# Side-chain swaps in a nanobody against a Lachnospiraceae DUF5071 protein

Target, a DUF5071 domain-containing protein from Lachnospiraceae (possibly a single domain of it): MGTDIDTIFKMLSWNSSEKEQLRGIDEAKKIEYLSVLFQPIEDKSVWENCAKVISSKSDNELKKYMNNMFEWIKDMNWPGAFDIYARIKRMNVDCIMENYIYAIKIALKYQDINWLDYLSGLIENPEVYKLLPEEYQKLMTKYYNDFWKE

Starting binder, a 124-residue nanobody: QVQLVESGGGSVQAGGSLRLSCAASGSISSFSIMAWFRQAPGKGREGVAVINGSEMYRDAVKGRFTISQDNAKNTLYLQMNSLKPEDTAMYYCAAVPRDSLSGGGLRAKNMDYWGQGTQVTVSS

Here is the predicted structure of the unmutated complex.
Amino acid sequence: MGTDIDTIFKMLSWNSSEKEQLRGIDEAKKIEYLSVLFQPIEDKSVWENCAKVISSKSDNELKKYMNNMFEWIKDMNWPGAFDIYARIKRMNVDCIMENYIYAIKIALKYQDINWLDYLSGLIENPEVYKLLPEEYQKLMTKYYNDFWKE
Amino acid sequence: QVQLVESGGGSVQAGGSLRLSCAASGSISSFSIMAWFRQAPGKGREGVAVINGSEMYRDAVKGRFTISQDNAKNTLYLQMNSLKPEDTAMYYCAAVPRDSLSGGGLRAKNMDYWGQGTQVTVSS
């Protein structure tokens, strides 16, 4: 029997048993339109497992969703945000730099300090740092150095 | 109302290990974020490790400290290995509930619940 999306999302909820959640993850890997997995607005209880499914995808599969990936790390209190953050850090720089620079610009425009904090972590990769405009190199270094402090 | 109570602090020589515990009065599965912070005398409070399904660590403790949860015991842990005098501080447990509506960061000001702290002293 094919598993419909509503049934998959019930299995993905953190309220489901561990066994059901693992099955839901396996079924969700078969979903063709990945957009349905990005922070489903109706139910935050599925976000953590959705992030695990997204994290299992290749760089090529995720490349067109990079704005959604960077949006998910605006608030690291959001379920799944840590998995998405780790996944971004493992991506090839060619896949992320355009969207990374865009996210920095938007975060600056709206003075989203928390988002700037998290975006700065990507400079741990020297290839990412080198590809930033000089003004952003300086800015991200400042946020990175202050990140764990009050 | 949730209460967080830390234990496991103490004095140890450099190179030693300690395991901190944070017991919660409510289920820890109800939190989206649990974290350890620390504050050395005369300094600001700083984040040490955070857990939300996955773990993040500040650079100074990566590879030496491990944050973990035990839902059955309703307890958050911080395993601290290869301790250095620079790790001397009051250590605090903190948490954010899953039903929190705040968009938030991982800084101290973003935490909803705090323990009273447990002292860790590392002598050279």

The site combined target helices, bearing F82, D83, D117, Y118, E124, F147 and W148, with loops bearing W14 and D75 through G80. The binder faced it mainly with CDR2 and CDR3. Residues are numbered sequentially along each chain, not by an antibody scheme. All structures and binding changes were computed, not measured. Each trial was built on the current lead, initially the starting binder, and compared with it.

Trial 1. I33->A, R98->Y and G105->M were flagged as probably binding far more loosely than the current lead. In CDR1, I33 had packed against target N77. In CDR3, R98 had rested on target W14, and G105 had grazed target N114 and Y118. The variant could not be placed reliably, and no single swap could be blamed.

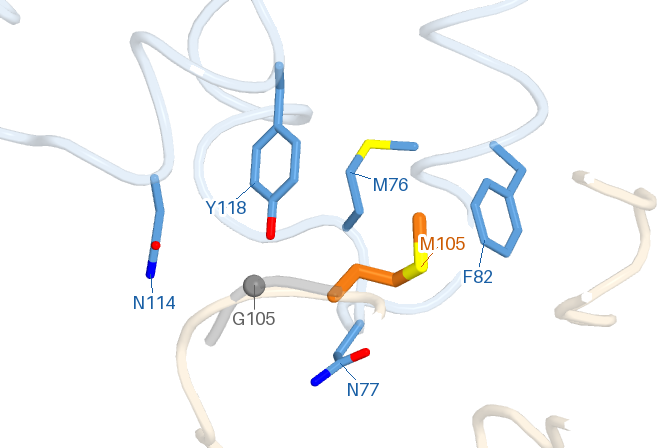
G105->M near target M76, N114 and Y118, with the old side chain gray, the new one orange and target residues blue. Each close-up shows one of several predicted models, with close polar atoms joined by dashes; some don't hold up in repeat predictions, and the text doesn't count them.

Trial 2. With G53->L, D59->N and G105->L, the binder was predicted to bind much more loosely. In CDR2, G53 had lain just within reach of target E48, and D59 had hydrogen-bonded to target Y144. No dependable pose emerged. Replacing small, flexible glycines with leucine may have crowded the interface.

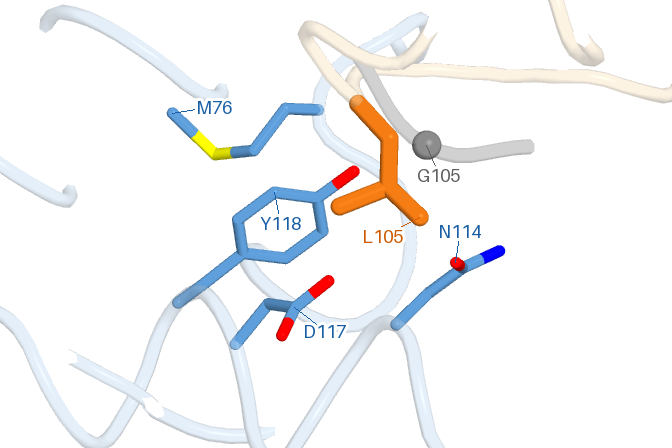
G105->L laid onto the earlier design's pose, near target M76, N114, D117 and Y118.

Trial 3. Bearing S32->H, L101->I and S102->G, the binder was expected to bind more strongly. In CDR1, S32 had hardly reached target N77, whereas the histidine packed against target W14, N77 and P79 and hydrogen-bonded to the N77 backbone. In CDR3, I101 met target W14 and P79, where leucine had made no lasting contact. Position 102 had no steady partner before or after, but binder G104 and G105 gained backbone bonds to target N114 and D75. Better coverage of the target's tryptophan and proline plausibly outweighed contacts lost by binder R45 and S54. All three swaps were carried forward.

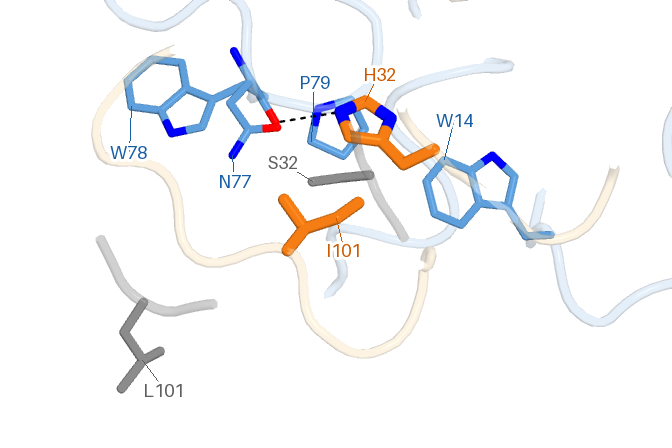
S32->H and L101->I beside target W14, N77, W78 and P79.

Trial 4. The swaps were N52->A, G105->Y and L106->I, and the modelled hold was far looser. In CDR2, position 52 still touched target F82. Y105 engaged target N114 and Y118 but gave up glycine's backbone bond to target D75. I106 lay against target F82 and W148, without leucine's contacts to M76, N77 and Y118. Binder G104 also lost its backbone bonds, suggesting that the new side-chain contacts did not repay the disturbance to CDR3.

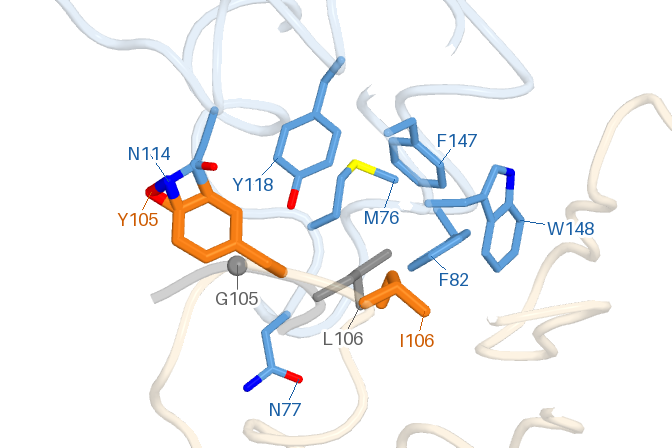
L106->I and G105->Y among target M76, F82, N114, Y118 and W148.

Trial 5. R98->P, G104->S and R107->K, all in CDR3, were a large predicted loss for binding. P98 stayed on target W14 but lost arginine's salt bridge to target E48. S104 bonded through its backbone to target Y118 instead of D75 and N114. K107 left target N114 and the D117 salt bridge for K149 and E150. The whole pose shifted, and the individual effects could not be separated.

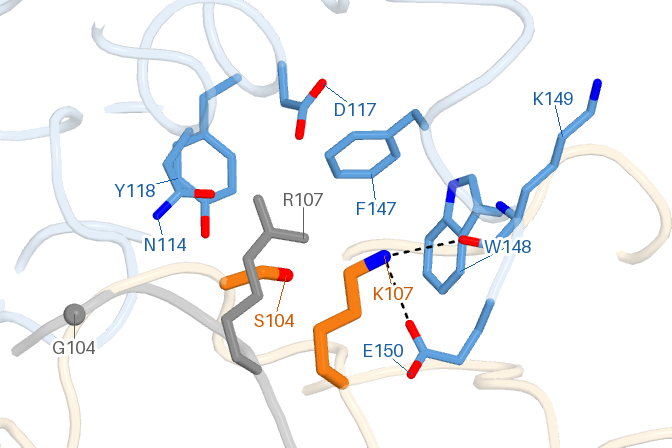
R107->K and G104->S with target N114, D117, Y118, K149 and E150.

Trial 6. On this prediction, R58->W made binding stronger. The CDR2 arginine had packed against target W148. Tryptophan kept that contact, added packing on target F147 and hydrogen-bonded to its backbone. A broad ring with an NH donor appeared to suit this aromatic patch. Binder N52 also gained a bond to target E48, while V50 and M56 gave up contacts with the patch. W58 was carried forward.

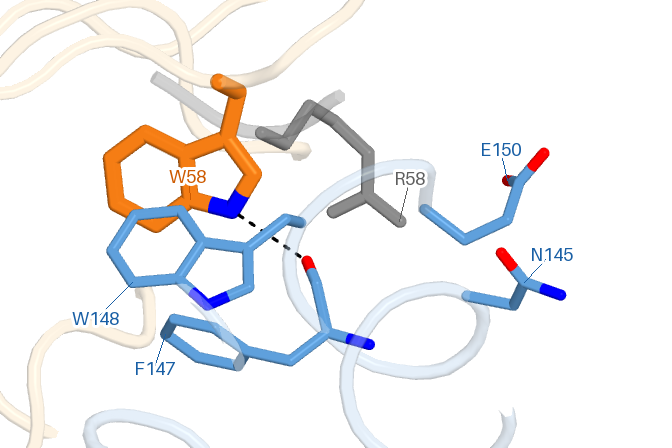
R58->W beside target F147, W148 and E150.

Trial 7. G53->Y was flagged as probably much looser than the current lead. The CDR2 glycine had only brushed target D83. Tyrosine reached target K52, but binder H32, S100 and G103 lost hydrogen bonds to target N77 and D75. The ring may have been accommodated at the expense of the other loops.

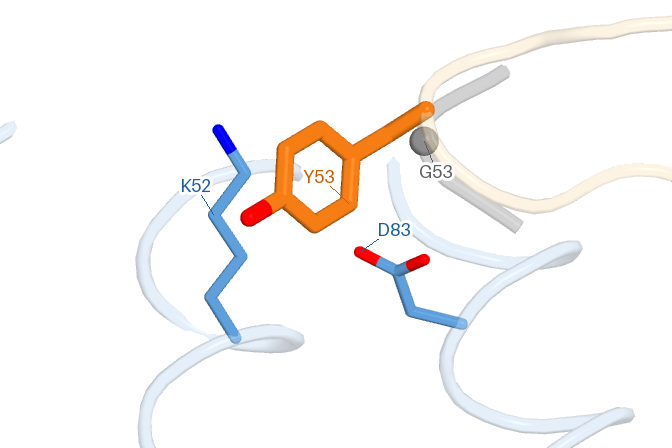
G53->Y near target K52 and D83.

Trial 8. With S100->N in CDR3, the binder was predicted to bind more tightly. Serine had made a backbone hydrogen bond to target N77, which asparagine scarcely touched, and binder H32 lost its bond to the N77 backbone. These contacts did not explain the gain. N100 was carried forward.

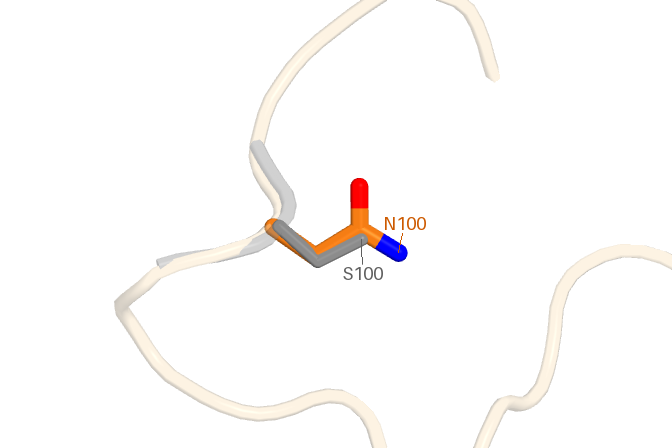
S100->N, with no target residue close enough to be drawn.

Trial 9. Bearing R98->M, the binder was expected to bind far less strongly. Arginine had both packed on target W14 and hydrogen-bonded to its backbone, and methionine kept only the packing. Binder H32 also left W14 for target P79, and binder N52 lost its bond to target E48. A greasy chain of similar length seemed unable to replace arginine's polar tip.

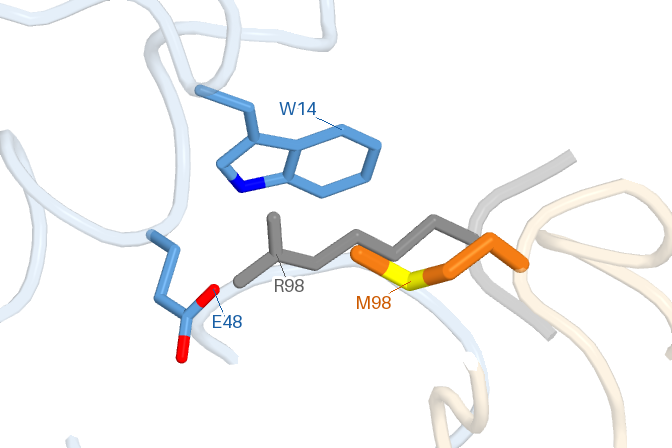
R98->M with target W14 and E48.

Trial 10. The swap was G53->A, and the modelled hold was looser. Alanine only grazed target F82 and D83. Its neighbor S54 exchanged a backbone bond to target D83 for a bond to the F82 backbone, and binder H32 came off target W14. Taken with the tyrosine result, this suggested that position 53 needed glycine's small size or backbone freedom.

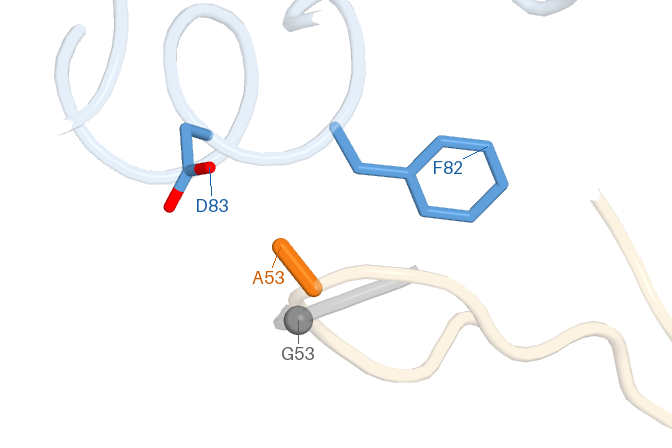
G53->A beside target F82 and D83.

Trial 11. R98->S, G103->F and G104->P were a large computed loss for binding. Both CDR3 glycines had offered backbone hydrogen bonds to target D75, and R98 had held target W14. No credible pose was found. Proline lacks a backbone NH and serine lacks arginine's reach, so several explanations were possible.

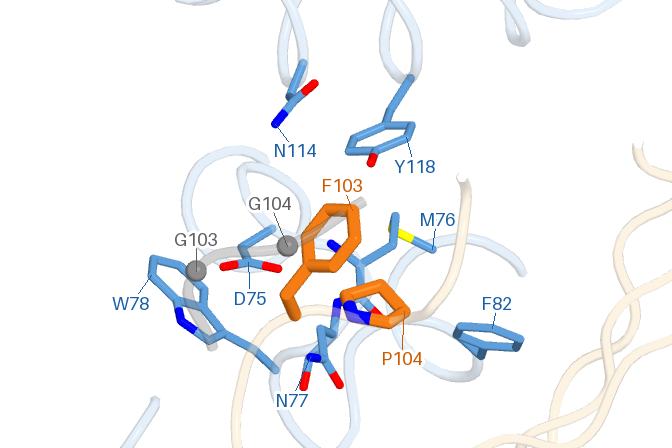
G103->F and G104->P laid onto the earlier design's pose, near target D75, M76, N77 and W78.

Trial 12. On this prediction, R98->F made binding weaker. Like methionine, phenylalanine packed on target W14 without bonding to its backbone. Binder H32 again lost W14, and binder N52 again lost target E48. The ring cost less than methionine, but packing alone appeared insufficient here.

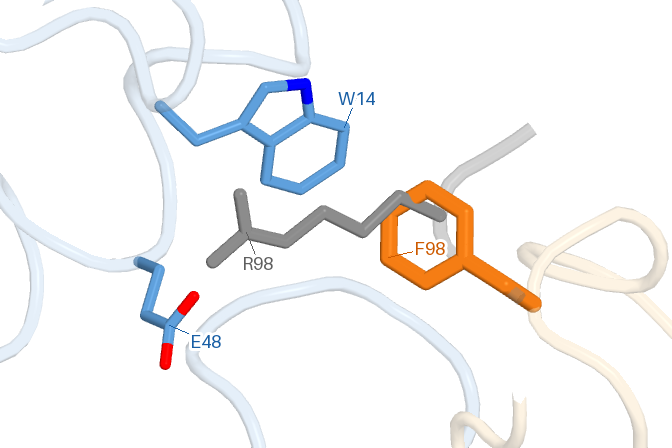
R98->F with target W14 and E48.

Trial 13. I101->Y was flagged as probably looser than the current lead. Both side chains packed against target K44 and P79, so the larger ring found no new partner. Binder R98 lost its bond to the target W14 backbone, and binder N52 its bond to target E48. The compact isoleucine may have left these residues better positioned.

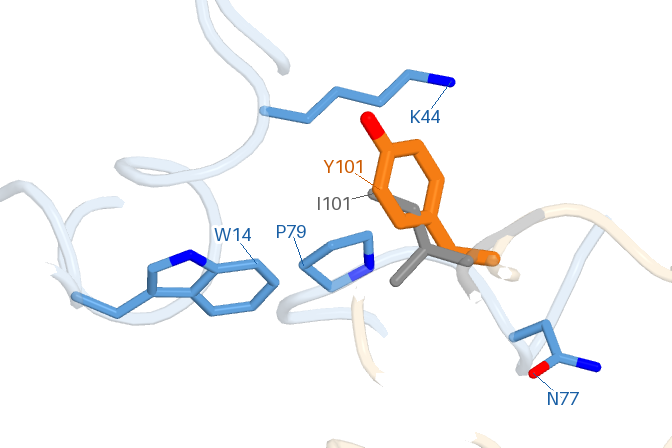
I101->Y among target W14, K44, N77 and P79.

Trial 14. With G102->N, the binder was predicted to bind more loosely. In the current lead, this CDR3 glycine hydrogen-bonded through its backbone to target N77. Asparagine made no lasting contact. Although binder G103 picked up a bond to N77, binder H32 and R98 lost interactions with target W14. The loop may have required a shape that glycine adopts most easily.

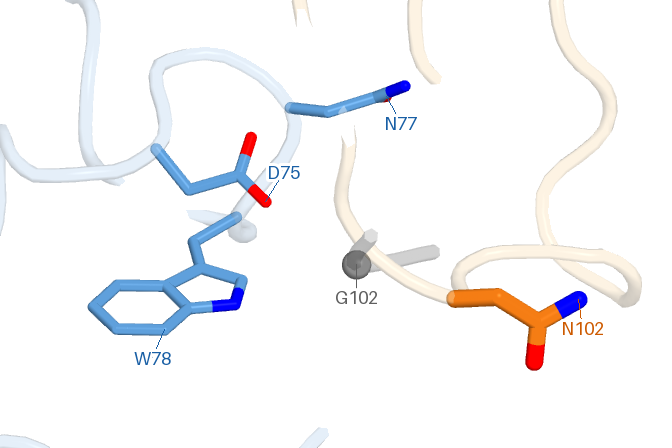
G102->N near target D75, N77 and W78.

Trial 15. Bearing G102->S, which restored the starting residue, the binder was expected to bind far less strongly. Serine merely skimmed target D75 and N77, without glycine's bonds to N77, and binder S54 lost its backbone bond to target D83. Since small and larger polar side chains both fared worse, backbone geometry was a likelier cause than bulk. The result also suggested that S102->G had contributed in trial 3.

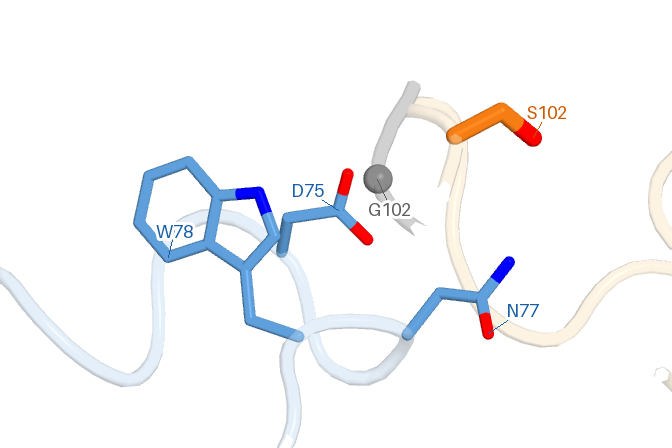
G102->S near target D75, N77 and W78.

Trial 16. The swap was D59->L, and the modelled hold was neither tighter nor looser. In CDR2, leucine preserved the packing on target Y144 and K149 and the backbone bond with target W148. It removed both a hydrogen bond to Y144 and a negative charge near target E124, effects that may have cancelled. D59 was retained.

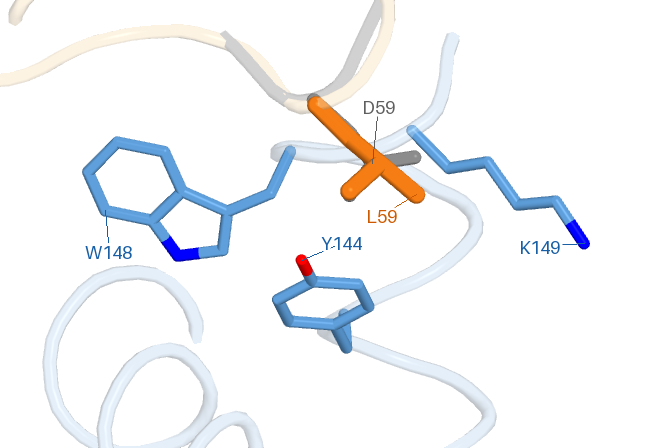
D59->L beside target Y144, W148 and K149.

Trial 17. S54->D, G102->R and L106->Y were a large predicted loss for binding, and the variant had no reliable pose. S54 had hydrogen-bonded to target D83, which an aspartate would tend to repel. L106 had fitted among target M76, F82 and Y118, where tyrosine might be too large. Losing G102 had already been costly alone, so neither of those ideas was established.

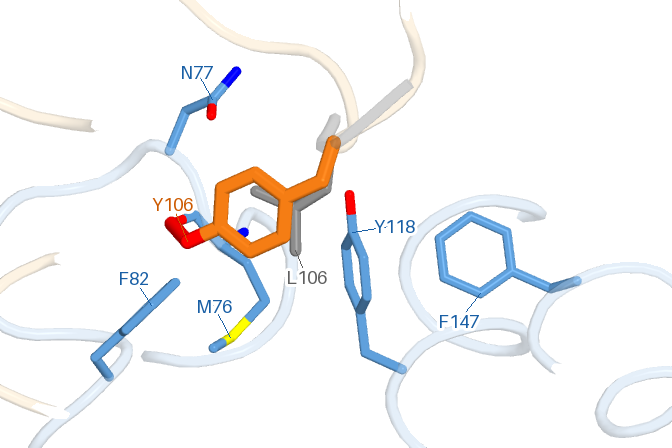
L106->Y among target M76, F82, Y118 and F147.

Trial 18. On this prediction, N52->W made binding no different. Tryptophan kept the hydrogen bond to target E48 and the packing on F82, and spread onto N77, W78 and P79. Binder H32 lost its packing on N77, so the extra contact may have been offset. N52 was retained.

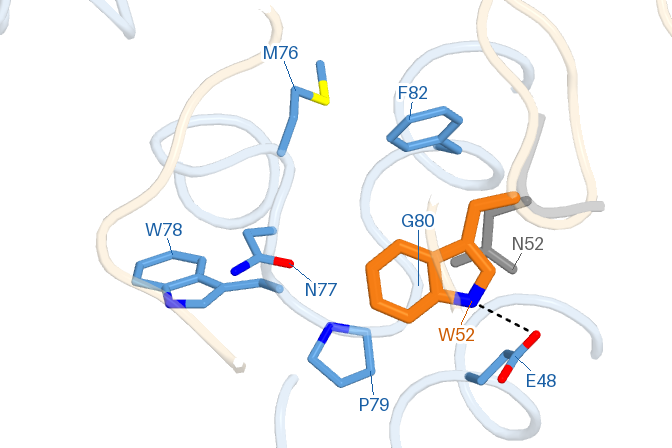
N52->W among target E48, N77, W78, P79 and F82.

The best design overall came from trial 8 and carried S32->H, R58->W, S100->N, L101->I and S102->G. It had a confidently modelled interface and was predicted to bind far better than the starting binder.

Final sequence: QVQLVESGGGSVQAGGSLRLSCAASGSISSFHIMAWFRQAPGKGREGVAVINGSEMYWDAVKGRFTISQDNAKNTLYLQMNSLKPEDTAMYYCAAVPRDNIGGGGLRAKNMDYWGQGTQVTVSS

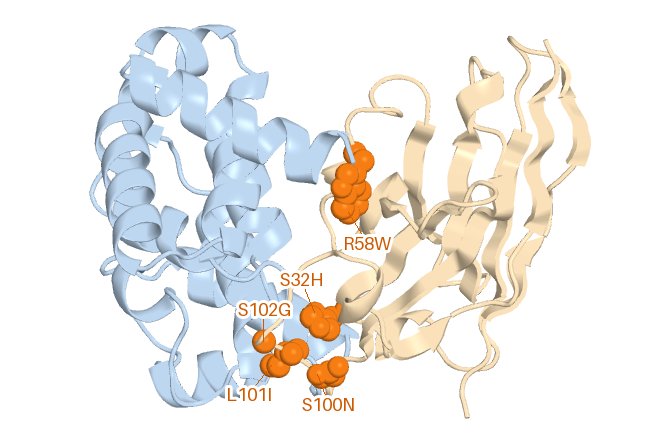
The final complex, with the target pale blue, the binder pale orange and side chains that differ from the start as orange spheres.

For this target, the predictions favored tryptophan at binder position 58, against target F147 and W148. Around target W14, N77 and P79, they favored arginine at 98, which could both pack and hydrogen-bond, along with histidine at 32 and compact isoleucine at 101, although those two were introduced together. Asparagine at 100 was preferred to serine for unclear reasons. Binder I33, V50, M56 and L106 supplied hydrophobic packing around target F82, while binder S54, K62 and R107 made polar links to target D83, E124 and D117, respectively. None of these supporting residues was tested alone.

The predictions also favored glycine at 53 and 102, and every variant that altered binder G103, G104 or G105 fared far worse, though always alongside other swaps. Tryptophan at 52 and leucine at 59 were tolerated without gain. The models argued against nonpolar replacements at 98, tyrosine at 101, and added side chains in the glycine-rich stretch of CDR3 whose backbone met target D75 and N77.